Student: What is the target, and where does the binder sit?

Tutor: It is the YcgL domain-containing protein BOW51_10385 from Gammaproteobacteria, or possibly one domain of it. The binder, a nanobody, covers a hydrophobic patch bordered by acidic and polar residues, spanning helices, a strand and nearby loops. Every complex here is a computer model, so the outcomes are predictions too, not measurements.

Student: The target sequence is: MSNTADNRLPCWIYRSSRKDEMYLYLAREVAFDELPKVLMKNFGTPTLAMELELHPERPLARENIDKVMAALRENGFYLQMPPRLEPELHEGEQTF

The starting nanobody is: QVQLVESGGGLVQAGGSLRLSCAASGYTEWIFAMGWYRQAPGKERELVAGININSGRTYYADSVKGRFTISRDNAKNTVYLQMNSLKPEDTAVYYCAAKDVRNIGPNYWGQGTQVTVSS

Structure prediction before any mutation:
């Protein structure tokens, strides 16, 4: 009972203006000036995409929920990098 | 690759002061936080103090609040730990540590510097 409140973590998710599918999750009270300048230069202007409350029972589409929550607790933020593009070949057995 | 080099350890009487330094070199632009951990014989390594090197926001373990101060000099890529009112239980090897933006815990460590506080 008393420990279930510790499983919830509010966060604010920002979209990068410079890199498609690059996101920055911030914990409460964490400002952008806590992040390295090189990161913010590569990230560009952040646009708030979402506010949500994370908990272990709510999986994320592309990220491990436990890893994200650990980073928010320990560091105050989590950086989601864009997925890598891979060529897909599905005609016959010639895949590379 | 980031290298961390600690200095400033030594032997000091209880009630005394020491100042530890940690200089960072290499690819430091992705580092967002640095700090100090300590490990006494037979004990686990524990976080003592941390600082966000961009904002200057600090953290202290309860056992050192009011006695230790962490600070930074970004021009030198160096953080300091000013240790005042030292006690024999502060005796430990002190390790500098640094965090990259993509890691949860520290991913760079120094070799450590001994601090010994005699009564």
């Amino acid at each position: 009972m008393s420990n279930t409140a510790d499983n919830r973590l509010p966060c604010w998710i920002y979209r990068s203006s410079r890199k498609d599918e690059m996101y920055l999750y911030l914990a409460r009270e964490v400002a952008f000036d806590e992040l390295p300048k090189v990161l913010m230069k590569n990230f560009g202007t952040p646009t708030l995409a979402m506010e949500l409350e994370l908990h272990p029972e709510r999986p994320l589409a592309r990220e491990n929920i436990d890893k994200v929550m650990a980073a928010l607790r320990e560091n105050g933020f989590y950086l989601q990098m864009p997925p890598r593009l891979e060529p897909e070949l599905h005609e016959g057995e010639q895949t590379f | 690759q980031v290298q961390l080099v600690e200095s400033g350890g030594g032997l000091v009487q209880a009630g005394g002061s020491l100042r530890l330094s940690c200089a960072a070199s290499g690819y430091t632009e992705w580092i967002f936080a640095m700090g100090w951990y300590r490990q006494a014989p037979g004990k686990e390594r524990e976080l003592v103090a941390g600082i966000n090197i961009n904002s200057g926001r600090t953290y202290y373990a309860d056992s050192v609040k009011g006695r230790f101060t962490i600070s930074r000099d970004n021009a030198k890529n160096t953080v300091y730990l000013q240790m005042n009112s030292l006690k024999p239980e502060d005796t430990a090897v002190y390790y500098c540590a640094a965090k990259d933006v993509r890691n949860i815990g520290p991913n760079y460590w120094g070799q450590g510097t001994q601090v010994t506080v005699s009564s």

Numbering runs sequentially along each chain, not by an antibody scheme. The first candidate makes N54V+N103Q in the binder. How does it fare?

Tutor: N54 in CDR2 lies against target E34 and L35, and N103 in CDR3 makes a backbone hydrogen bond to target N75. The candidate ranks lower. V54 adds target P36, but Q103 holds no steady contact, and binder N52 loses its bond to the backbone of target E34. Those lost bonds may explain it, though neither substitution can be singled out.

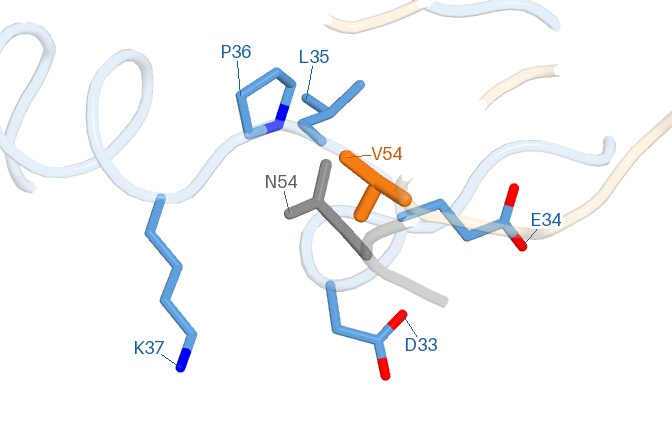
N54V beside target E34, L35 and P36, with the old side chain gray, the new one orange and target residues blue. These views use one predicted model apiece and draw its polar contacts as dashes; only those that persist from model to model count as bonds in the text.

Student: What about G105W?

Tutor: G105 in CDR3 has no steady contact with the target. The predicted effect is positive, and this becomes the parent sequence. W105 only grazes target E74, so contacts explain little. Replacing a flexible glycine may steady the loop.

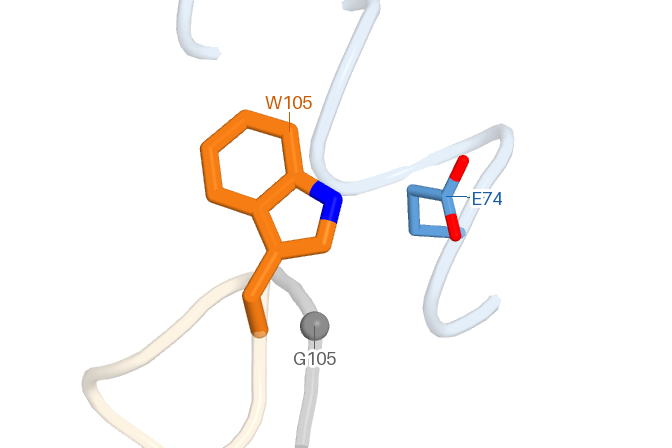
G105W near target E74.

Student: And E29A+I31M in CDR1?

Tutor: E29 rests on target V38, and I31 just brushes target P36. The pair ranks far lower. A29 and M31 keep those same partners, so the contacts do not account for the drop.

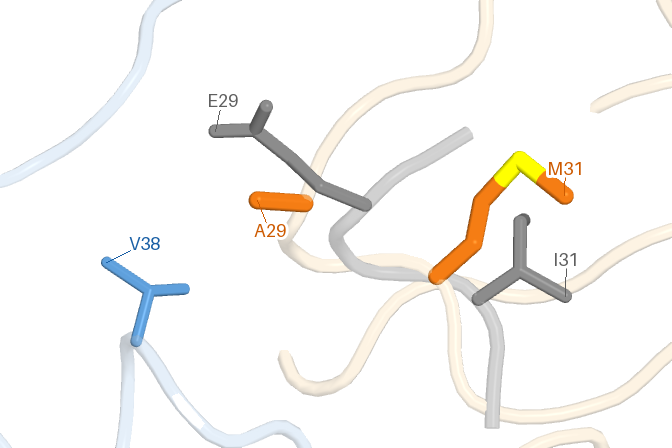
E29A+I31M with target V38.

Student: What does R102L do?

Tutor: R102 in CDR3 leans on target F96. The ranking is essentially unchanged, and the parent sequence stays. L102 meets target L79 and M81 instead, apparently trading one nonpolar contact surface for another of similar value.

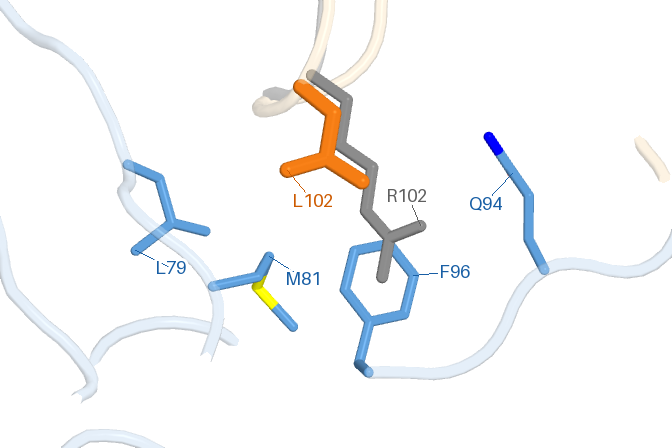
R102L among target L79, M81, Q94 and F96.

Student: How about I104R?

Tutor: I104 in CDR3 lies along the target helix at K67, A70, A71 and E74, with its backbone hydrogen-bonded to target N75. The calculation strongly disfavors the substitution and finds no reliable placement for the binder. A long, charged side chain probably suits the small alanine surface poorly, especially near target K67.

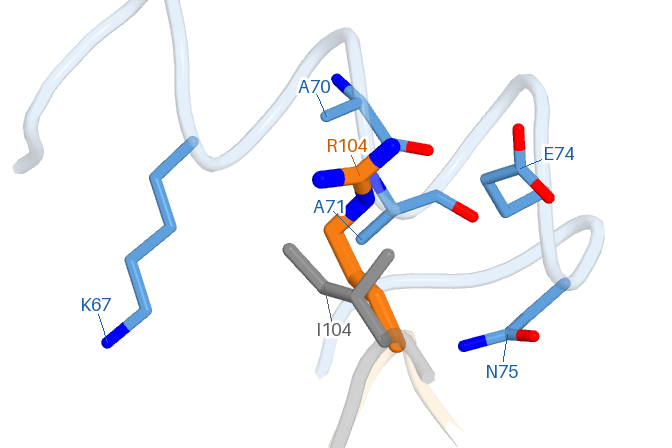
I104R laid onto the parent's pose, with target K67, A70, A71, E74 and N75.

Student: What happens with N52S?

Tutor: N52 in CDR2 sits against target E34 and hydrogen-bonds to both its backbone and its side chain. This candidate ranks lower. S52 keeps only the side-chain bond, suggesting that serine is too short to do all that asparagine does.

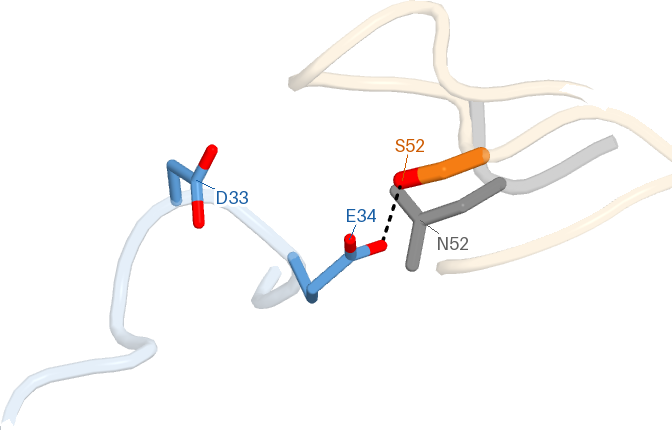
N52S beside target D33 and E34.

Student: Suppose R102L is combined with another change, as W30L+R102L.

Tutor: W30 in CDR1 covers target V38 and L39, while R102 touches target F96. The calculation favors the pair, and both enter the parent sequence. L30 contacts target L39, and L102 again meets target L79 and M81. Since R102L alone is neutral, the gain probably comes from W30L or from the combination. A smaller hydrophobic side chain may settle more easily here.

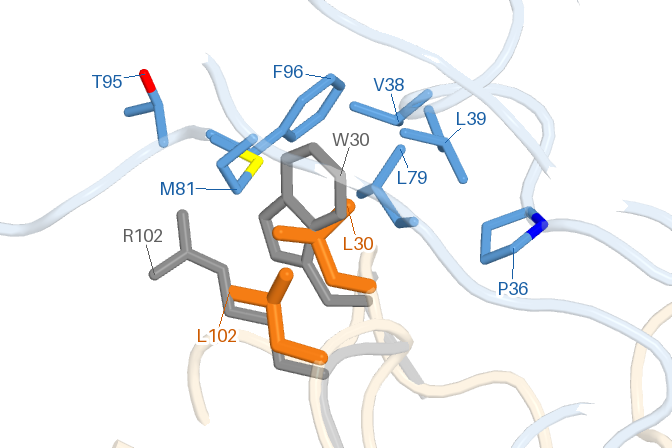
W30L+R102L with target V38, L39, L79, M81 and F96.

Student: Next is N52R+V101I.

Tutor: N52 holds target E34, and V101 in CDR3 sits on the hydrophobic patch of target P36, L39 and F77. The predicted effect is strongly negative. R52 forms a salt bridge with target E34 and reaches the backbone of target E74 and N75, but loses the bond to the E34 backbone. I101 keeps valine's partners, while binder L30 loses target L39. Extra bulk at either position may shift the fit, and new polar contacts evidently need not compensate.

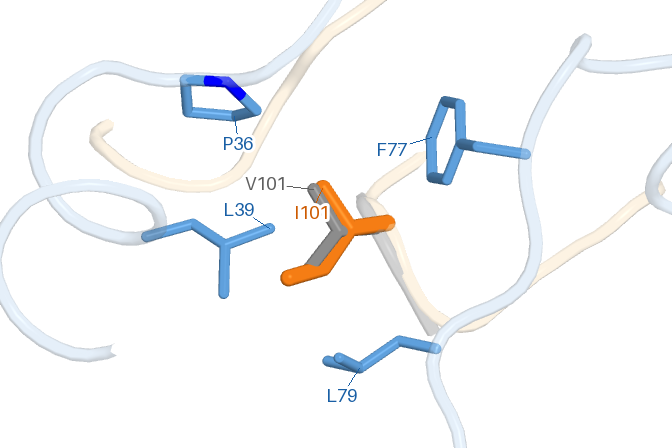
V101I against target P36, L39, F77 and L79.

Student: And N52L+S55G?

Tutor: Both CDR2 residues hydrogen-bond to target E34, and S55 also touches target D33. The candidate ranks much lower, with no dependable binding arrangement. Neither leucine nor glycine offers a side-chain hydrogen bond, which plausibly leaves that glutamate short of partners.

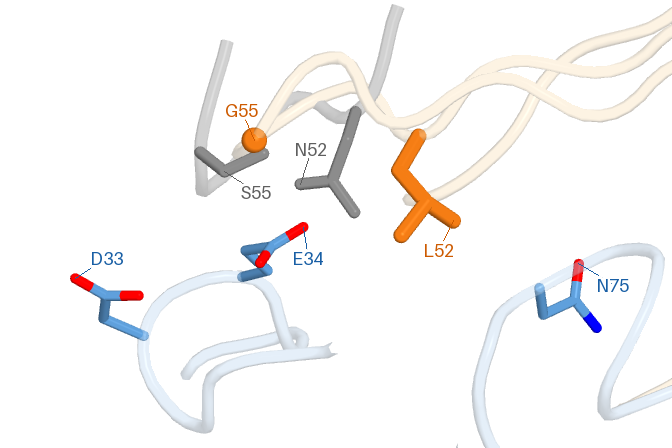
N52L+S55G near target D33, E34 and N75.

Student: What about N103L alone?

Tutor: N103 bonds to target N75 through its backbone, which leucine could in principle also do. The substitution is heavily disfavored, and the modelled complex becomes uncertain. Direct contacts do not explain this. Asparagine may help shape CDR3, which would also fit the bond disappearing in the candidate with Q103.

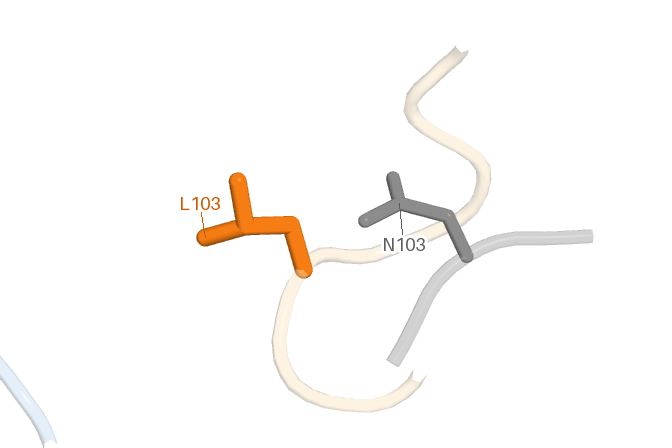
N103L laid onto the parent's pose, with no target residue close enough to be drawn.

Student: How does E29D+L30M compare?

Tutor: E29 touches target V38, and L30 touches target L39. It ranks higher and becomes the parent sequence. D29 stays on V38, while M30 spans target V38, L39 and F96. Flexible methionine may follow this nonpolar surface better, although the shorter acid could contribute too.

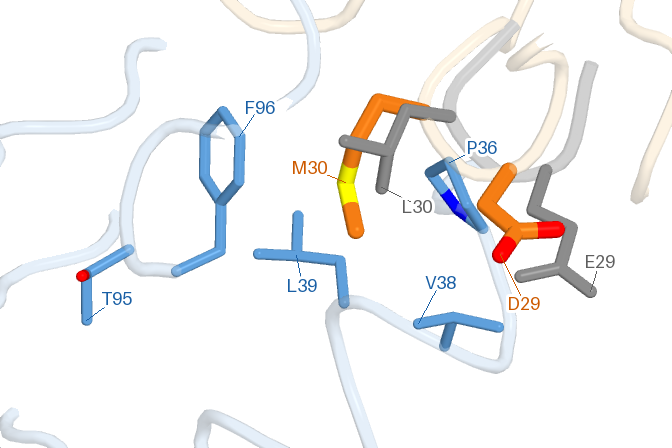
E29D+L30M with target P36, V38, L39 and F96.

Student: What of D29F+V101Y?

Tutor: D29 rests on target V38, and V101 on target P36, L39 and F77. The predicted effect is sharply negative, and the binder has no convincing position. Tyrosine may be too large for the space valine fills, but the phenylalanine could also be responsible.

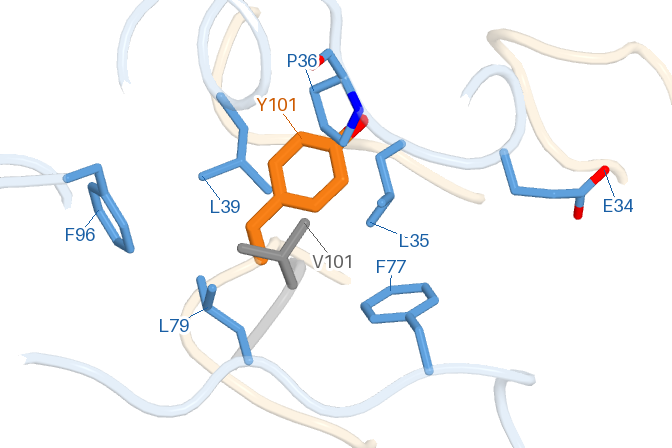
V101Y laid onto the parent's pose, with target P36, L39, F77 and L79.

Student: And N52H+N54H?

Tutor: N52 hydrogen-bonds to target E34, and N54 lies against target L35. This pair ranks far lower, without a trustworthy docking geometry. Histidine can form hydrogen bonds, but its ring may not reproduce asparagine's fit in this close-set loop.

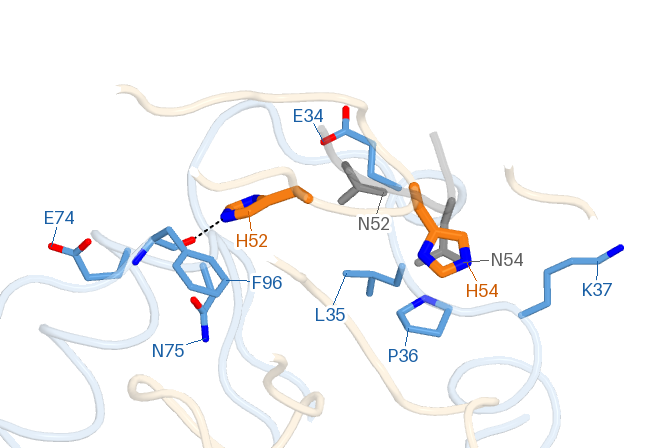
N52H+N54H around target E34, L35, P36 and N75.

Student: What does M30W+N54D give?

Tutor: M30 spans target V38, L39 and F96, and N54 touches target L35. The calculation strongly disfavors it and cannot place the binder with confidence. Earlier designs accommodate W30, so suspicion falls on D54, a negative charge near target D33 and E34, though it is not tested alone.

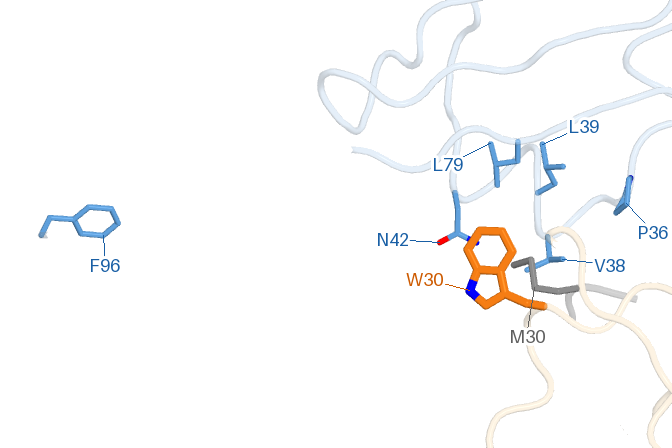
M30W with target V38, L39, N42 and F96.

Student: How about I31S+R57Y?

Tutor: I31 only skims target P36, whereas R57 in CDR2 forms a salt bridge with target E34. The candidate ranks much lower, and its binding mode is unresolved. Tyrosine cannot replace that charge pairing, which is a likely cost. Serine might also remove support that isoleucine gives CDR1.

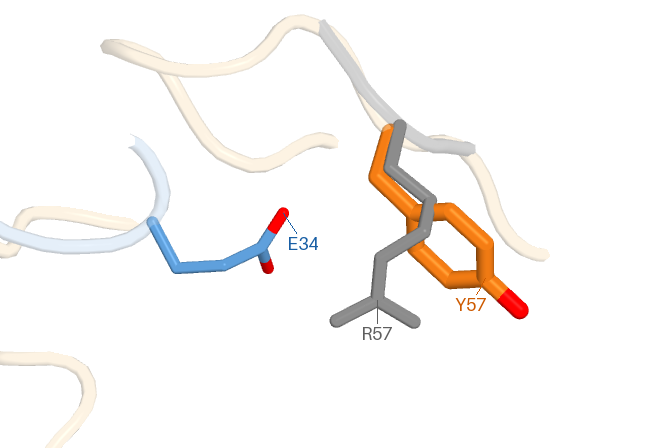
R57Y laid onto the parent's pose, with target E34.

Student: And D29S?

Tutor: D29 contacts target V38. The predicted effect is about neutral, so the parent sequence is kept. S29 makes the same contact, suggesting that a negative charge is not needed here.

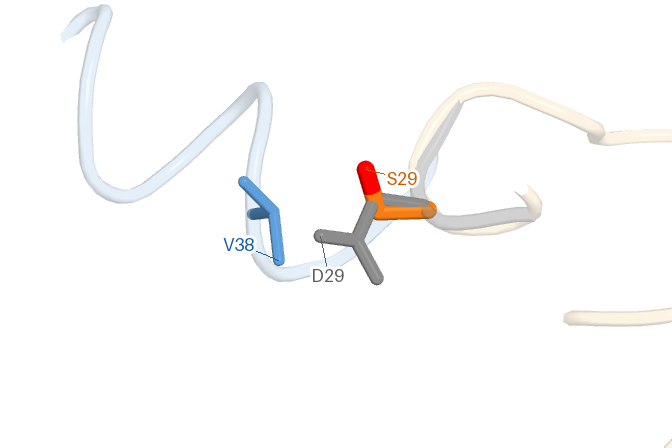
D29S beside target V38.

Student: Which design is best overall?

Tutor: The one carrying E29D+W30M+R102L+G105W. It ranks far higher than the start, and its predicted interface is confident. In that model, binder W105 rests against target E74.

Its sequence is: QVQLVESGGGLVQAGGSLRLSCAASGYTDMIFAMGWYRQAPGKERELVAGININSGRTYYADSVKGRFTISRDNAKNTVYLQMNSLKPEDTAVYYCAAKDVLNIWPNYWGQGTQVTVSS

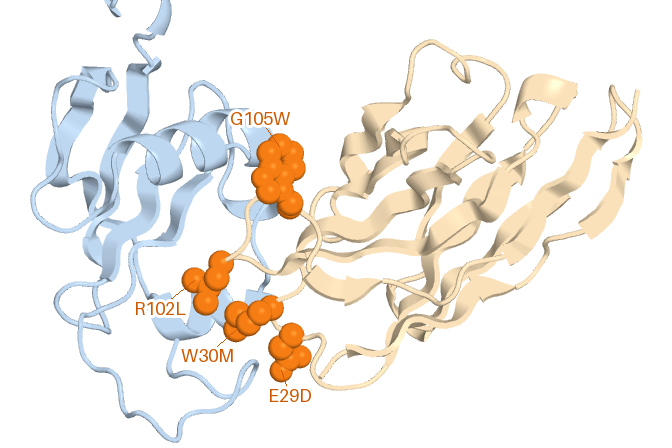
The final complex, with the target pale blue, the binder pale orange and side chains that differ from the start as orange spheres.

Student: So what does this target want from a binder?

Tutor: The predictions favor a polar grip on target E34, made by binder N52, S55 and R57, with a neutral asparagine at 54 alongside. Next to it, they favor well-fitted hydrophobic side chains: methionine at 30 over target V38, L39 and F96, and valine at 101 on target P36, L39 and F77. Binder F32, never varied, shares that patch.

In CDR3, they favor asparagine at 103 for the backbone bond to target N75, isoleucine at 104 on the target's helix, and tryptophan over glycine at 105. Binder K99, also never varied, bonds to N75 as well. There is some freedom at 102, where leucine and arginine rank alike, and at 29, where aspartate and serine do.

The calculation argues against serine at 52, leucine at 103 and arginine at 104. With less certainty, because these substitutions come in pairs, it also disfavors larger side chains at 52 or 101, an acid at 54, replacing I31, and giving up the salt bridge at 57.